Student: The target is a secreted protein, possibly a single domain of it: MGPALLSLAGVALGAGGSLFGQYLVSRASARQLEIQESAAHRAELKNVILKFLSIASQVEKAALTRPPNGGTAVDPVLDQLVDDLWLAQAGIDLAARSEPLRGAAYRYAARLAEAARGEIADASALRGPQVQSMDASYDDLWPGQRRAAGDSPAPS

The starting antibody Fv is: VH: QVQLVQSGAEVKKPGASVKVSCKASGYTFTKGFVNWMRQAPGQGLEWMGWIQLLVGTPKYADKFQGRVTFTLDTSISTAYMELSRLRSDDTAVYYCARAKGTSPQLEYWGQGTLVTVSS VL: DVVMTQSPLSLPVTLGQPASISCRSSQSLDDGNAPTWLHWYLQKPGQSPQLLIYKVSNRASGVPDRFSGSGSGTDFTLKISRVEAEDVGVYYCMQQEYPPFTFGQGTKLEIK

Predicted starting complex, target first:
Amino acid sequence: MGPALLSLAGVALGAGGSLFGQYLVSRASARQLEIQESAAHRAELKNVILKFLSIASQVEKAALTRPPNGGTAVDPVLDQLVDDLWLAQAGIDLAARSEPLRGAAYRYAARLAEAARGEIADASALRGPQVQSMDASYDDLWPGQRRAAGDSPAPS
Amino acid sequence: QVQLVQSGAEVKKPGASVKVSCKASGYTFTKGFVNWMRQAPGQGLEWMGWIQLLVGTPKYADKFQGRVTFTLDTSISTAYMELSRLRSDDTAVYYCARAKGTSPQLEYWGQGTLVTVSS
Amino acid sequence: DVVMTQSPLSLPVTLGQPASISCRSSQSLDDGNAPTWLHWYLQKPGQSPQLLIYKVSNRASGVPDRFSGSGSGTDFTLKISRVEAEDVGVYYCMQQEYPPFTFGQGTKLEIK
């Protein structure tokens, strides 16, 4: 095989390798962008969830430690906390990728609003909705990952 | 006394849009949710979604996502539902409804608005 | 979506006799120890729906005590102990635990 033919074969293999290498880099760059966008979304969603859970905790504390008085007076602090809760729930509706998280956050907020009206006096009634919100948050933050069986209650 | 009064009946052609109003009276229009339902002739009730009055944030049932828009005009205590790209199977009576306060059950209903879509 | 299935869909009843309407959900509506958001509405001819029973068993204001609701999990029942002429209409169950909120198909109650 003469030198010119070996040179042409080398150029052909190098050109084909370069085009395939450019294809692989393009695929890797697209994959890297997807990973970065997913991580940025997860960070944003985590902040929205933490804000919601923080306000939920404040509503529960205010609702369940409020002195009983026959339920005639509006507590302005608790009323504002419930408004903040519904705002934070709306933030989850906008940021979440899945309906289970949106639904769980709605149910938890609505149960907390019931507690704020004195319709739920026992903290145990808030634990189910709270756990469901935590479980749905994890699943939305980390889609496709399985949770250990003992980490979540049975649905319904 | 809380009342929800809706706009009058409408006749539309396929592909058009309709905007139904729901005016509240007898309470402050600042908290809770306005829910929208529809009922095709001879059929049952179907939930379309809600709008939260405090922040104006809507939620739409997936079936209507992309075709329905809920809005508010708090200065006149009015909620609106606009449905676009109308089809003949959108012929229905449309209802607004809300709970008392933040309770879930829908205690107050508008009188309904018949929207007829004829080809 | 949670599917709500009512039975029967047509209910002819003799005046003064009892009536019973079943509502079954495609998944449990239990929410721990919290009240279940399962409601019943009556739509009288030519009228908007009106709330009858909320949270399974609570009568709405002005609803006669011949109406009662019961159930849990996936199975709920509305009972009328003694049907009167003004009870004519279509009865709907509705769940509000899991958006989208869903209604049963309706049960048309008629007097024989």

How does it sit?

Tutor: Across a mostly helical surface. Numbering each chain sequentially, heavy-chain K31 and K59 pair with acidic target residues, while heavy-chain F33 and W50 rest against target W86 and Y106. Light-chain D31 and E97 pair with target R111, and light-chain W37 covers target R107, A110, R111 and E114. These structures, and every verdict on whether binding rises, falls or holds, are computed rather than measured.

Student: Does T to S at heavy-chain position 102 reduce binding?

Tutor: No, predicted binding holds. Serine keeps the hydroxyl and the hydrogen bond to target R117, adding a backbone bond without evident benefit. Only improvements carry forward, so the parent sequence, our best so far, stays.

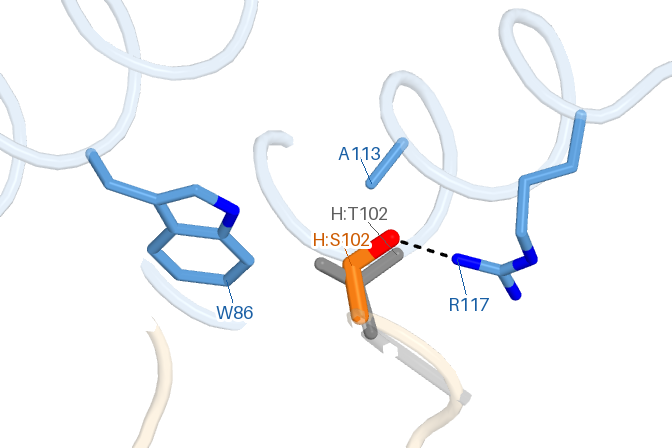
T to S at heavy-chain position 102, old side chain gray and new orange, with target W86, A113 and R117 in blue. Here and below, any dashes link polar atoms that lie close in one sampled model; only those that persist from model to model count as bonds in the text.

Student: Is it true that Q to V at heavy-chain position 52, with F to L at light-chain position 101, would leave binding unaffected?

Tutor: No, predicted binding drops sharply. The glutamine bonds to target W86's backbone, and the phenylalanine lies against target Y106. The variant cannot be placed reliably, and neither edit can be blamed alone.

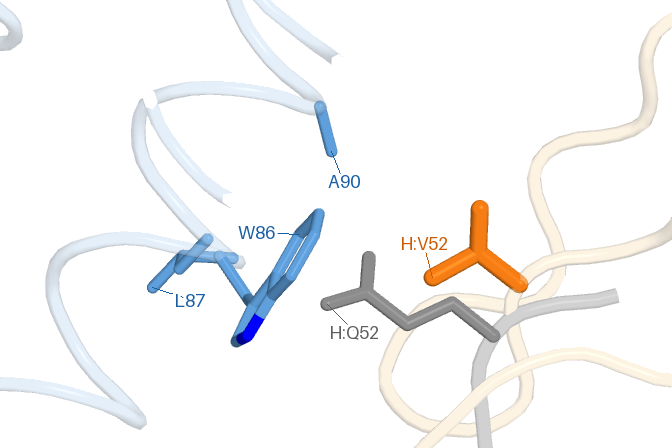
Q to V at heavy-chain position 52, with target W86, L87 and A90.

Student: If the parent sequence acquires P to D at light-chain position 35 and E to D at light-chain position 97, which way does binding move?

Tutor: Steeply downward, the prediction says. Both original residues engage target R111, and the glutamate also makes a backbone bond with target R107. Without a trustworthy new pose, the cause stays open.

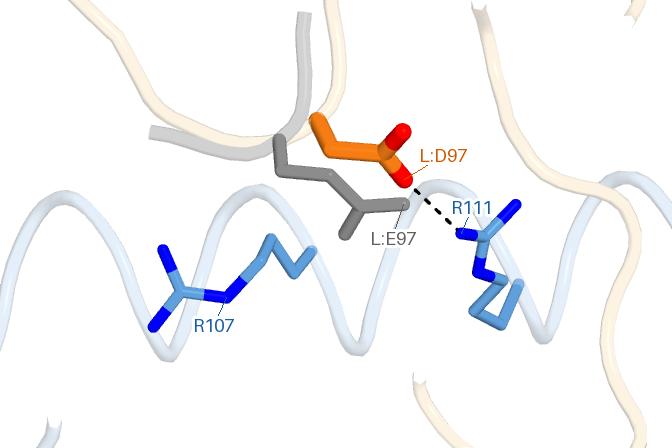
E to D at light-chain position 97, with target R107 and R111.

Student: What's A to Y at light-chain position 34 likely to do?

Tutor: Greatly diminish predicted binding. Alanine tucks against target R111, perhaps leaving no room for a ring, though tyrosine's placement is uncertain.

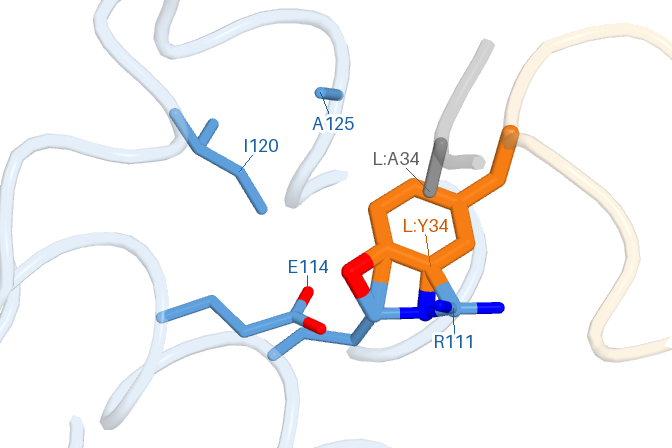
A to Y at light-chain position 34, with target R111, E114, I120 and A125.

Student: How does Q to N at heavy-chain position 52 compare with the parent sequence?

Tutor: It probably matches it. The shorter amide loses the bond to target W86's backbone, and light-chain E97 loses its backbone bond with target R107. Neither seems essential.

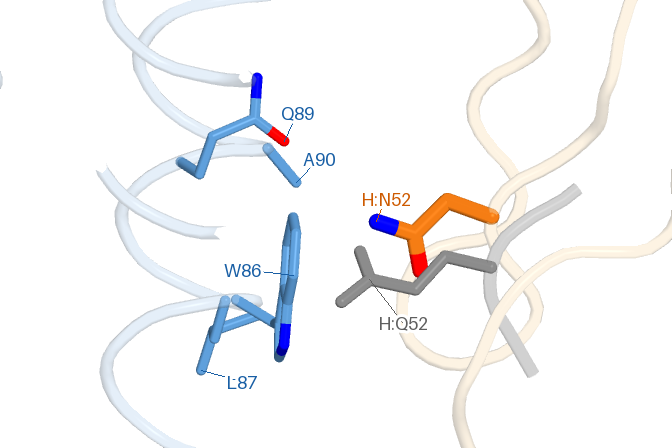
Q to N at heavy-chain position 52, with target W86, Q89 and A90.

Student: Do W to L at light-chain position 37 and E to T at light-chain position 97 undermine the parent sequence?

Tutor: Yes, predicted binding falls, and no dependable pose emerges. Leucine cannot reproduce tryptophan's broad coverage or its hydrogen bond to target E114, and threonine cannot form a salt bridge with target R111. This round doesn't separate those losses.

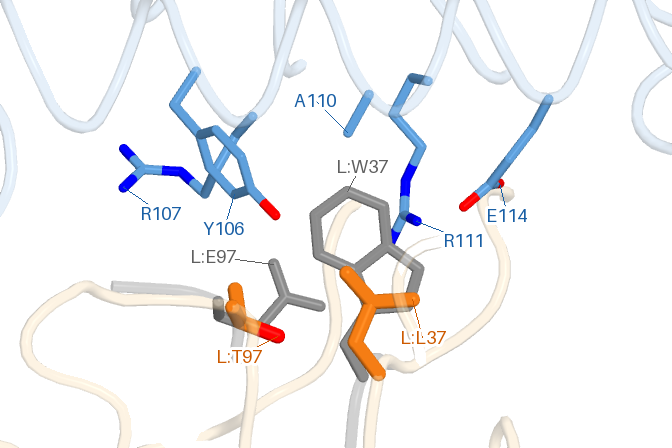
W to L at light-chain position 37 and E to T at 97, with target R107, A110, R111 and E114.

Student: Do T to S at heavy-chain position 57 and T to S at heavy-chain position 102 reduce binding?

Tutor: No, modelled binding holds. Position 57 only grazes the target around A90 either way, and position 102 still bonds to target R117. Both methyl groups appear dispensable.

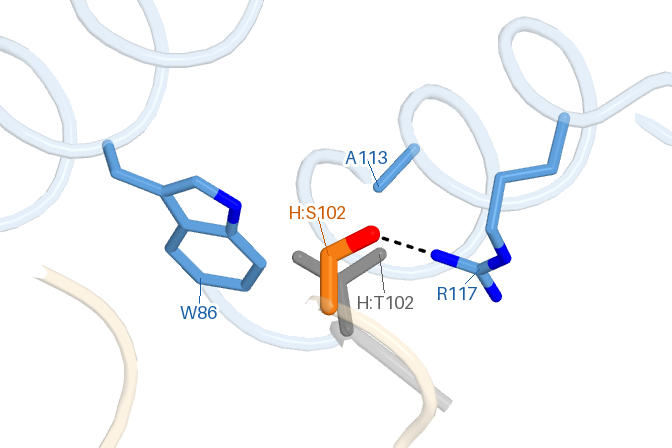
T to S at heavy-chain position 102, with target W86, A113 and R117.

Student: Would T to W at light-chain position 36, with K to A at light-chain position 55, leave binding unaffected?

Tutor: No, it is predicted to plunge. Alanine gives up salt bridges to target E114 and E119, while tryptophan adds bulk where threonine just brushes target R111. Either could matter, and the new arrangement is unresolved.

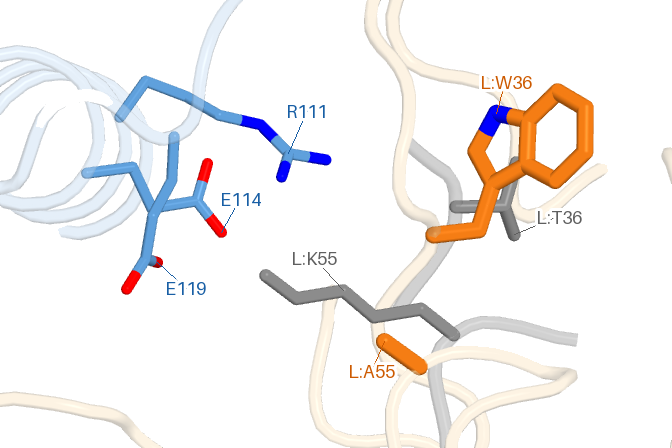
K to A at light-chain position 55 and T to W at 36, with target R111, E114 and E119.

Student: Suppose the parent sequence acquires V to D at heavy-chain position 55. Where does binding go?

Tutor: Strongly upward in the prediction, making this the parent sequence. Valine touches target L87 and A90; aspartate keeps only L87. Elsewhere, heavy-chain K59 gains a salt bridge to target D93 and light-chain Q96 a backbone bond with target Y106, while heavy-chain Q52 loses its bond to target W86. The local contact doesn't explain the gain, so the antibody may be settling differently.

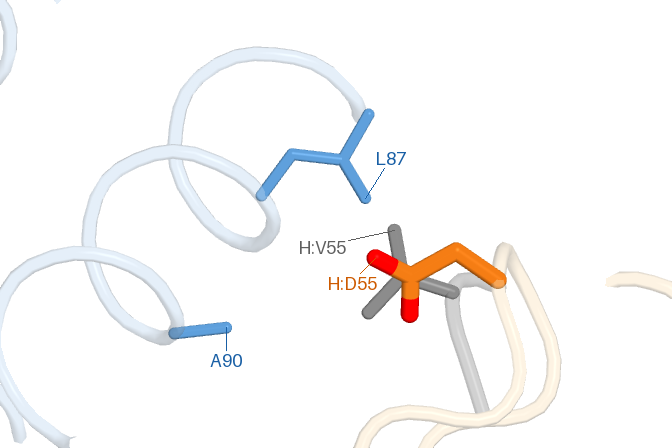
V to D at heavy-chain position 55, with target L87 and A90.

Student: What's D to K at light-chain position 31 likely to do?

Tutor: Diminish predicted binding. The salt bridge to target R111 disappears, and lysine finds no lasting partner, plausibly because like charges repel. Heavy-chain Q52 regains its bond to target W86 without making up the loss.

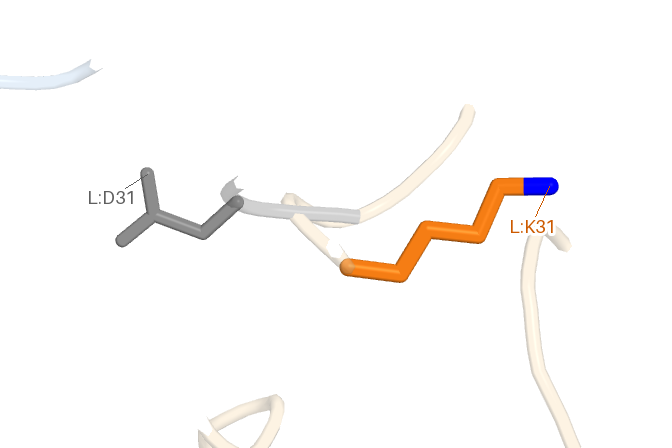
D to K at light-chain position 31, with the old binder laid onto the new pose.

Student: Evaluate P to D at light-chain position 35 on its own.

Tutor: It probably underperforms the parent sequence by far. Proline makes a backbone bond with target R111, while the variant has no convincing pose. A negative charge near target E114 may be unwelcome.

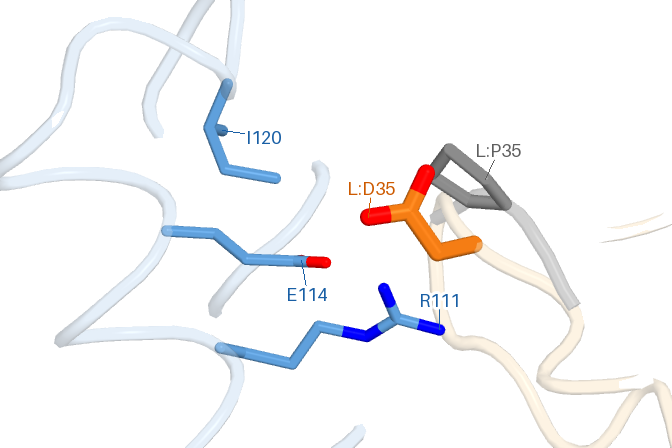
P to D at light-chain position 35, laid onto the earlier pose, with target R111, E114 and I120.

Student: Does F to I at heavy-chain position 33 undermine the parent sequence?

Tutor: Yes, severely, by prediction. Phenylalanine rests against target W86, and a branched side chain presumably cannot replace that flat ring, although the new contacts are uncertain.

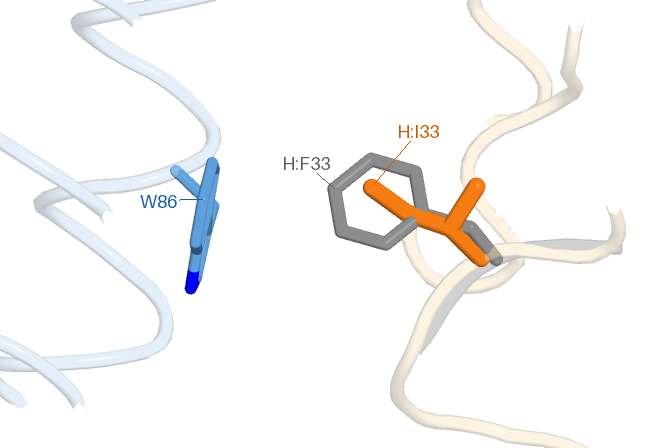
F to I at heavy-chain position 33, with target W86.

Student: Does P to F at light-chain position 99 reduce binding?

Tutor: No, it increases predicted binding and joins the parent sequence. Proline touches target Y106; phenylalanine also reaches target E99 and G103. Glycine's lack of a side chain plausibly leaves space for the ring. Light-chain K55 also no longer sits close to the like-charged target R117.

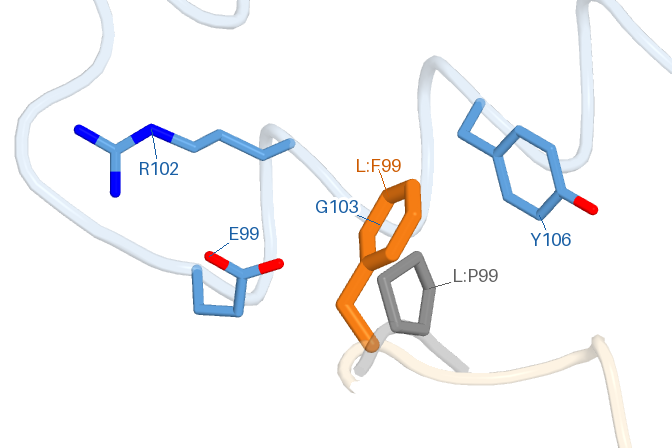
P to F at light-chain position 99, with target E99, G103 and Y106.

Student: Is it true that T to N at heavy-chain position 102, with F to Y at light-chain position 99, would leave binding unaffected?

Tutor: No, computed binding drops a long way. Asparagine loses the hydrogen bond to target R117. Tyrosine keeps target G103 and Y106 but trades E99 for R102, and light-chain D31 loses its packing against target R111. Either edit could be responsible.

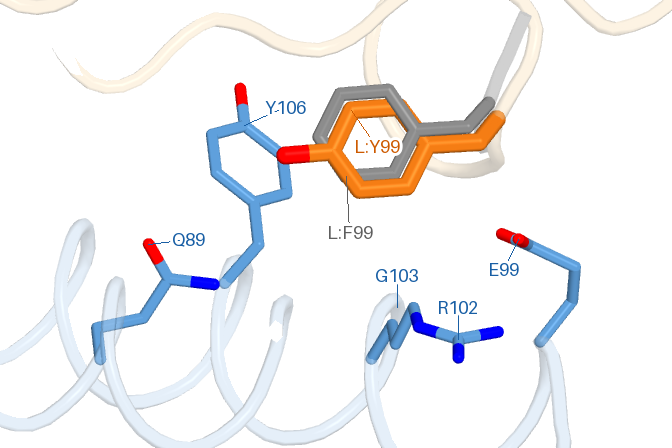
F to Y at light-chain position 99, with target E99, R102, G103 and Y106.

Student: With T to P at light-chain position 36 and E to V at light-chain position 97, which way would binding move?

Tutor: Upward, the prediction says, and both enter the parent sequence. Position 36 still only skims target R111. Valine loses the salt bridge to that arginine but keeps the backbone bond with target R107. Light-chain A34 gains a backbone bond with target R111, while light-chain D31 loses packing there. Proline might steady the loop, but neither edit is isolated.

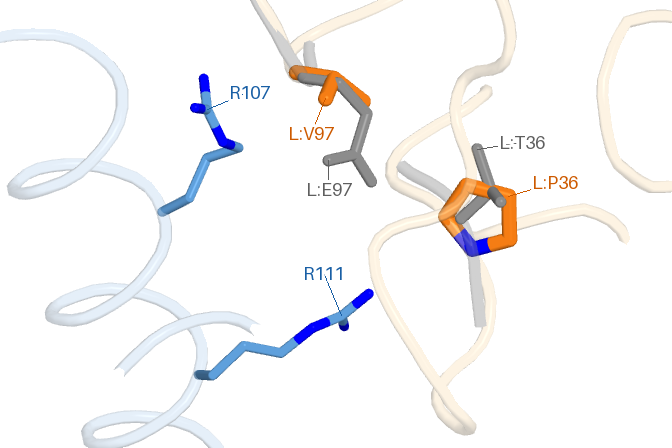
E to V at light-chain position 97 and T to P at 36, with target R107 and R111.

Student: What's P to L at light-chain position 35 likely to do?

Tutor: Likely nothing to predicted binding. Leucine keeps the backbone bond with target R111, though light-chain A34 loses its own. This suggests aspartate's trouble here is its charge or polarity, rather than the missing proline.

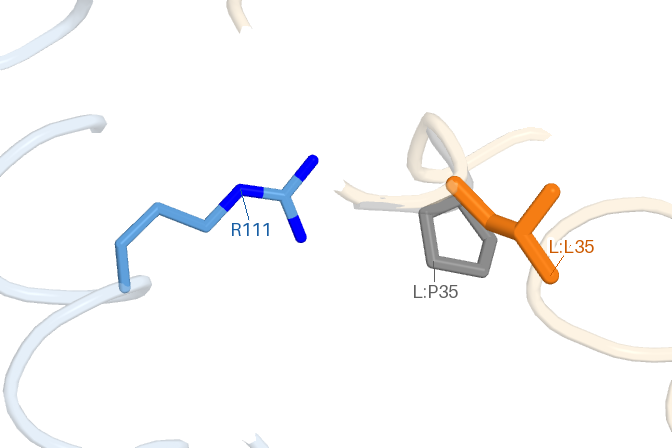
P to L at light-chain position 35, with target R111.

Student: Evaluate D to Y at light-chain position 31 together with A to I at light-chain position 34.

Tutor: The pair probably falls far below the parent sequence. It removes a salt bridge to target R111 and enlarges the alanine lying against that arginine. Crowding is plausible, but no reliable pose confirms it.

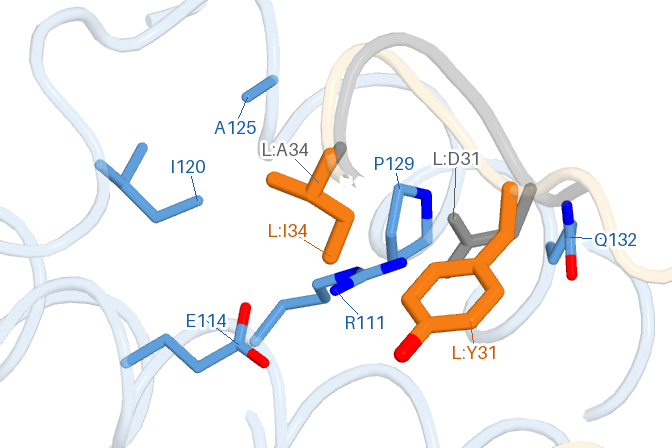
D to Y at light-chain position 31 and A to I at 34, laid onto the earlier pose, with target R111, E114 and Q132.

Student: Which design comes out best?

Tutor: The one carrying V to D at heavy-chain position 55 and, in the light chain, T to P at position 36, E to V at position 97 and P to F at position 99. It has a confidently modelled interface and is predicted to bind far better than the start: VH: QVQLVQSGAEVKKPGASVKVSCKASGYTFTKGFVNWMRQAPGQGLEWMGWIQLLDGTPKYADKFQGRVTFTLDTSISTAYMELSRLRSDDTAVYYCARAKGTSPQLEYWGQGTLVTVSS VL: DVVMTQSPLSLPVTLGQPASISCRSSQSLDDGNAPPWLHWYLQKPGQSPQLLIYKVSNRASGVPDRFSGSGSGTDFTLKISRVEAEDVGVYYCMQQVYFPFTFGQGTKLEIK

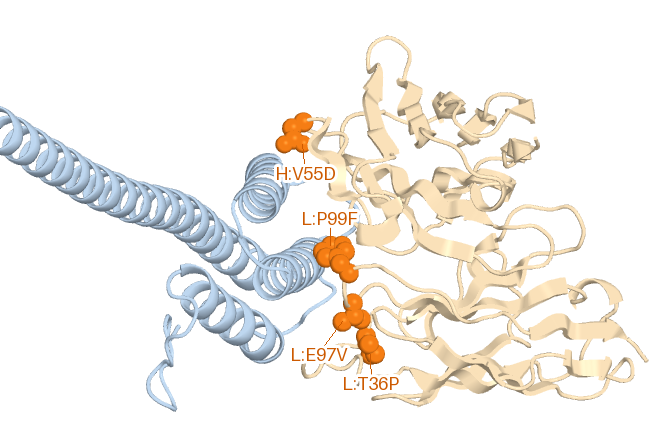
The final complex, target pale blue and binder pale orange, with side chains that differ from the start as orange spheres.

Student: What does this target want from a binder?

Tutor: The predictions favor aromatic rings against its helices: phenylalanine at heavy-chain position 33 for target W86, and at light-chain position 99 for target G103 and Y106. They also favor aspartate at heavy-chain position 55 and, around target R111, an acid at light-chain position 31 and a small residue at 34.

Light-chain W37, K55 and F101 and a hydroxyl at heavy-chain position 102 look worth keeping, though the evidence for their loss comes from paired edits. Light-chain P36 and V97 are likewise supported only together.

Heavy-chain position 52 tolerates either amide, heavy-chain positions 57 and 102 accept serine, and light-chain position 35 accepts leucine. The predictions argue against losing the ring at heavy-chain position 33 and, in the light chain, against positive charge at 31, bulk at 34 and aspartate at 35.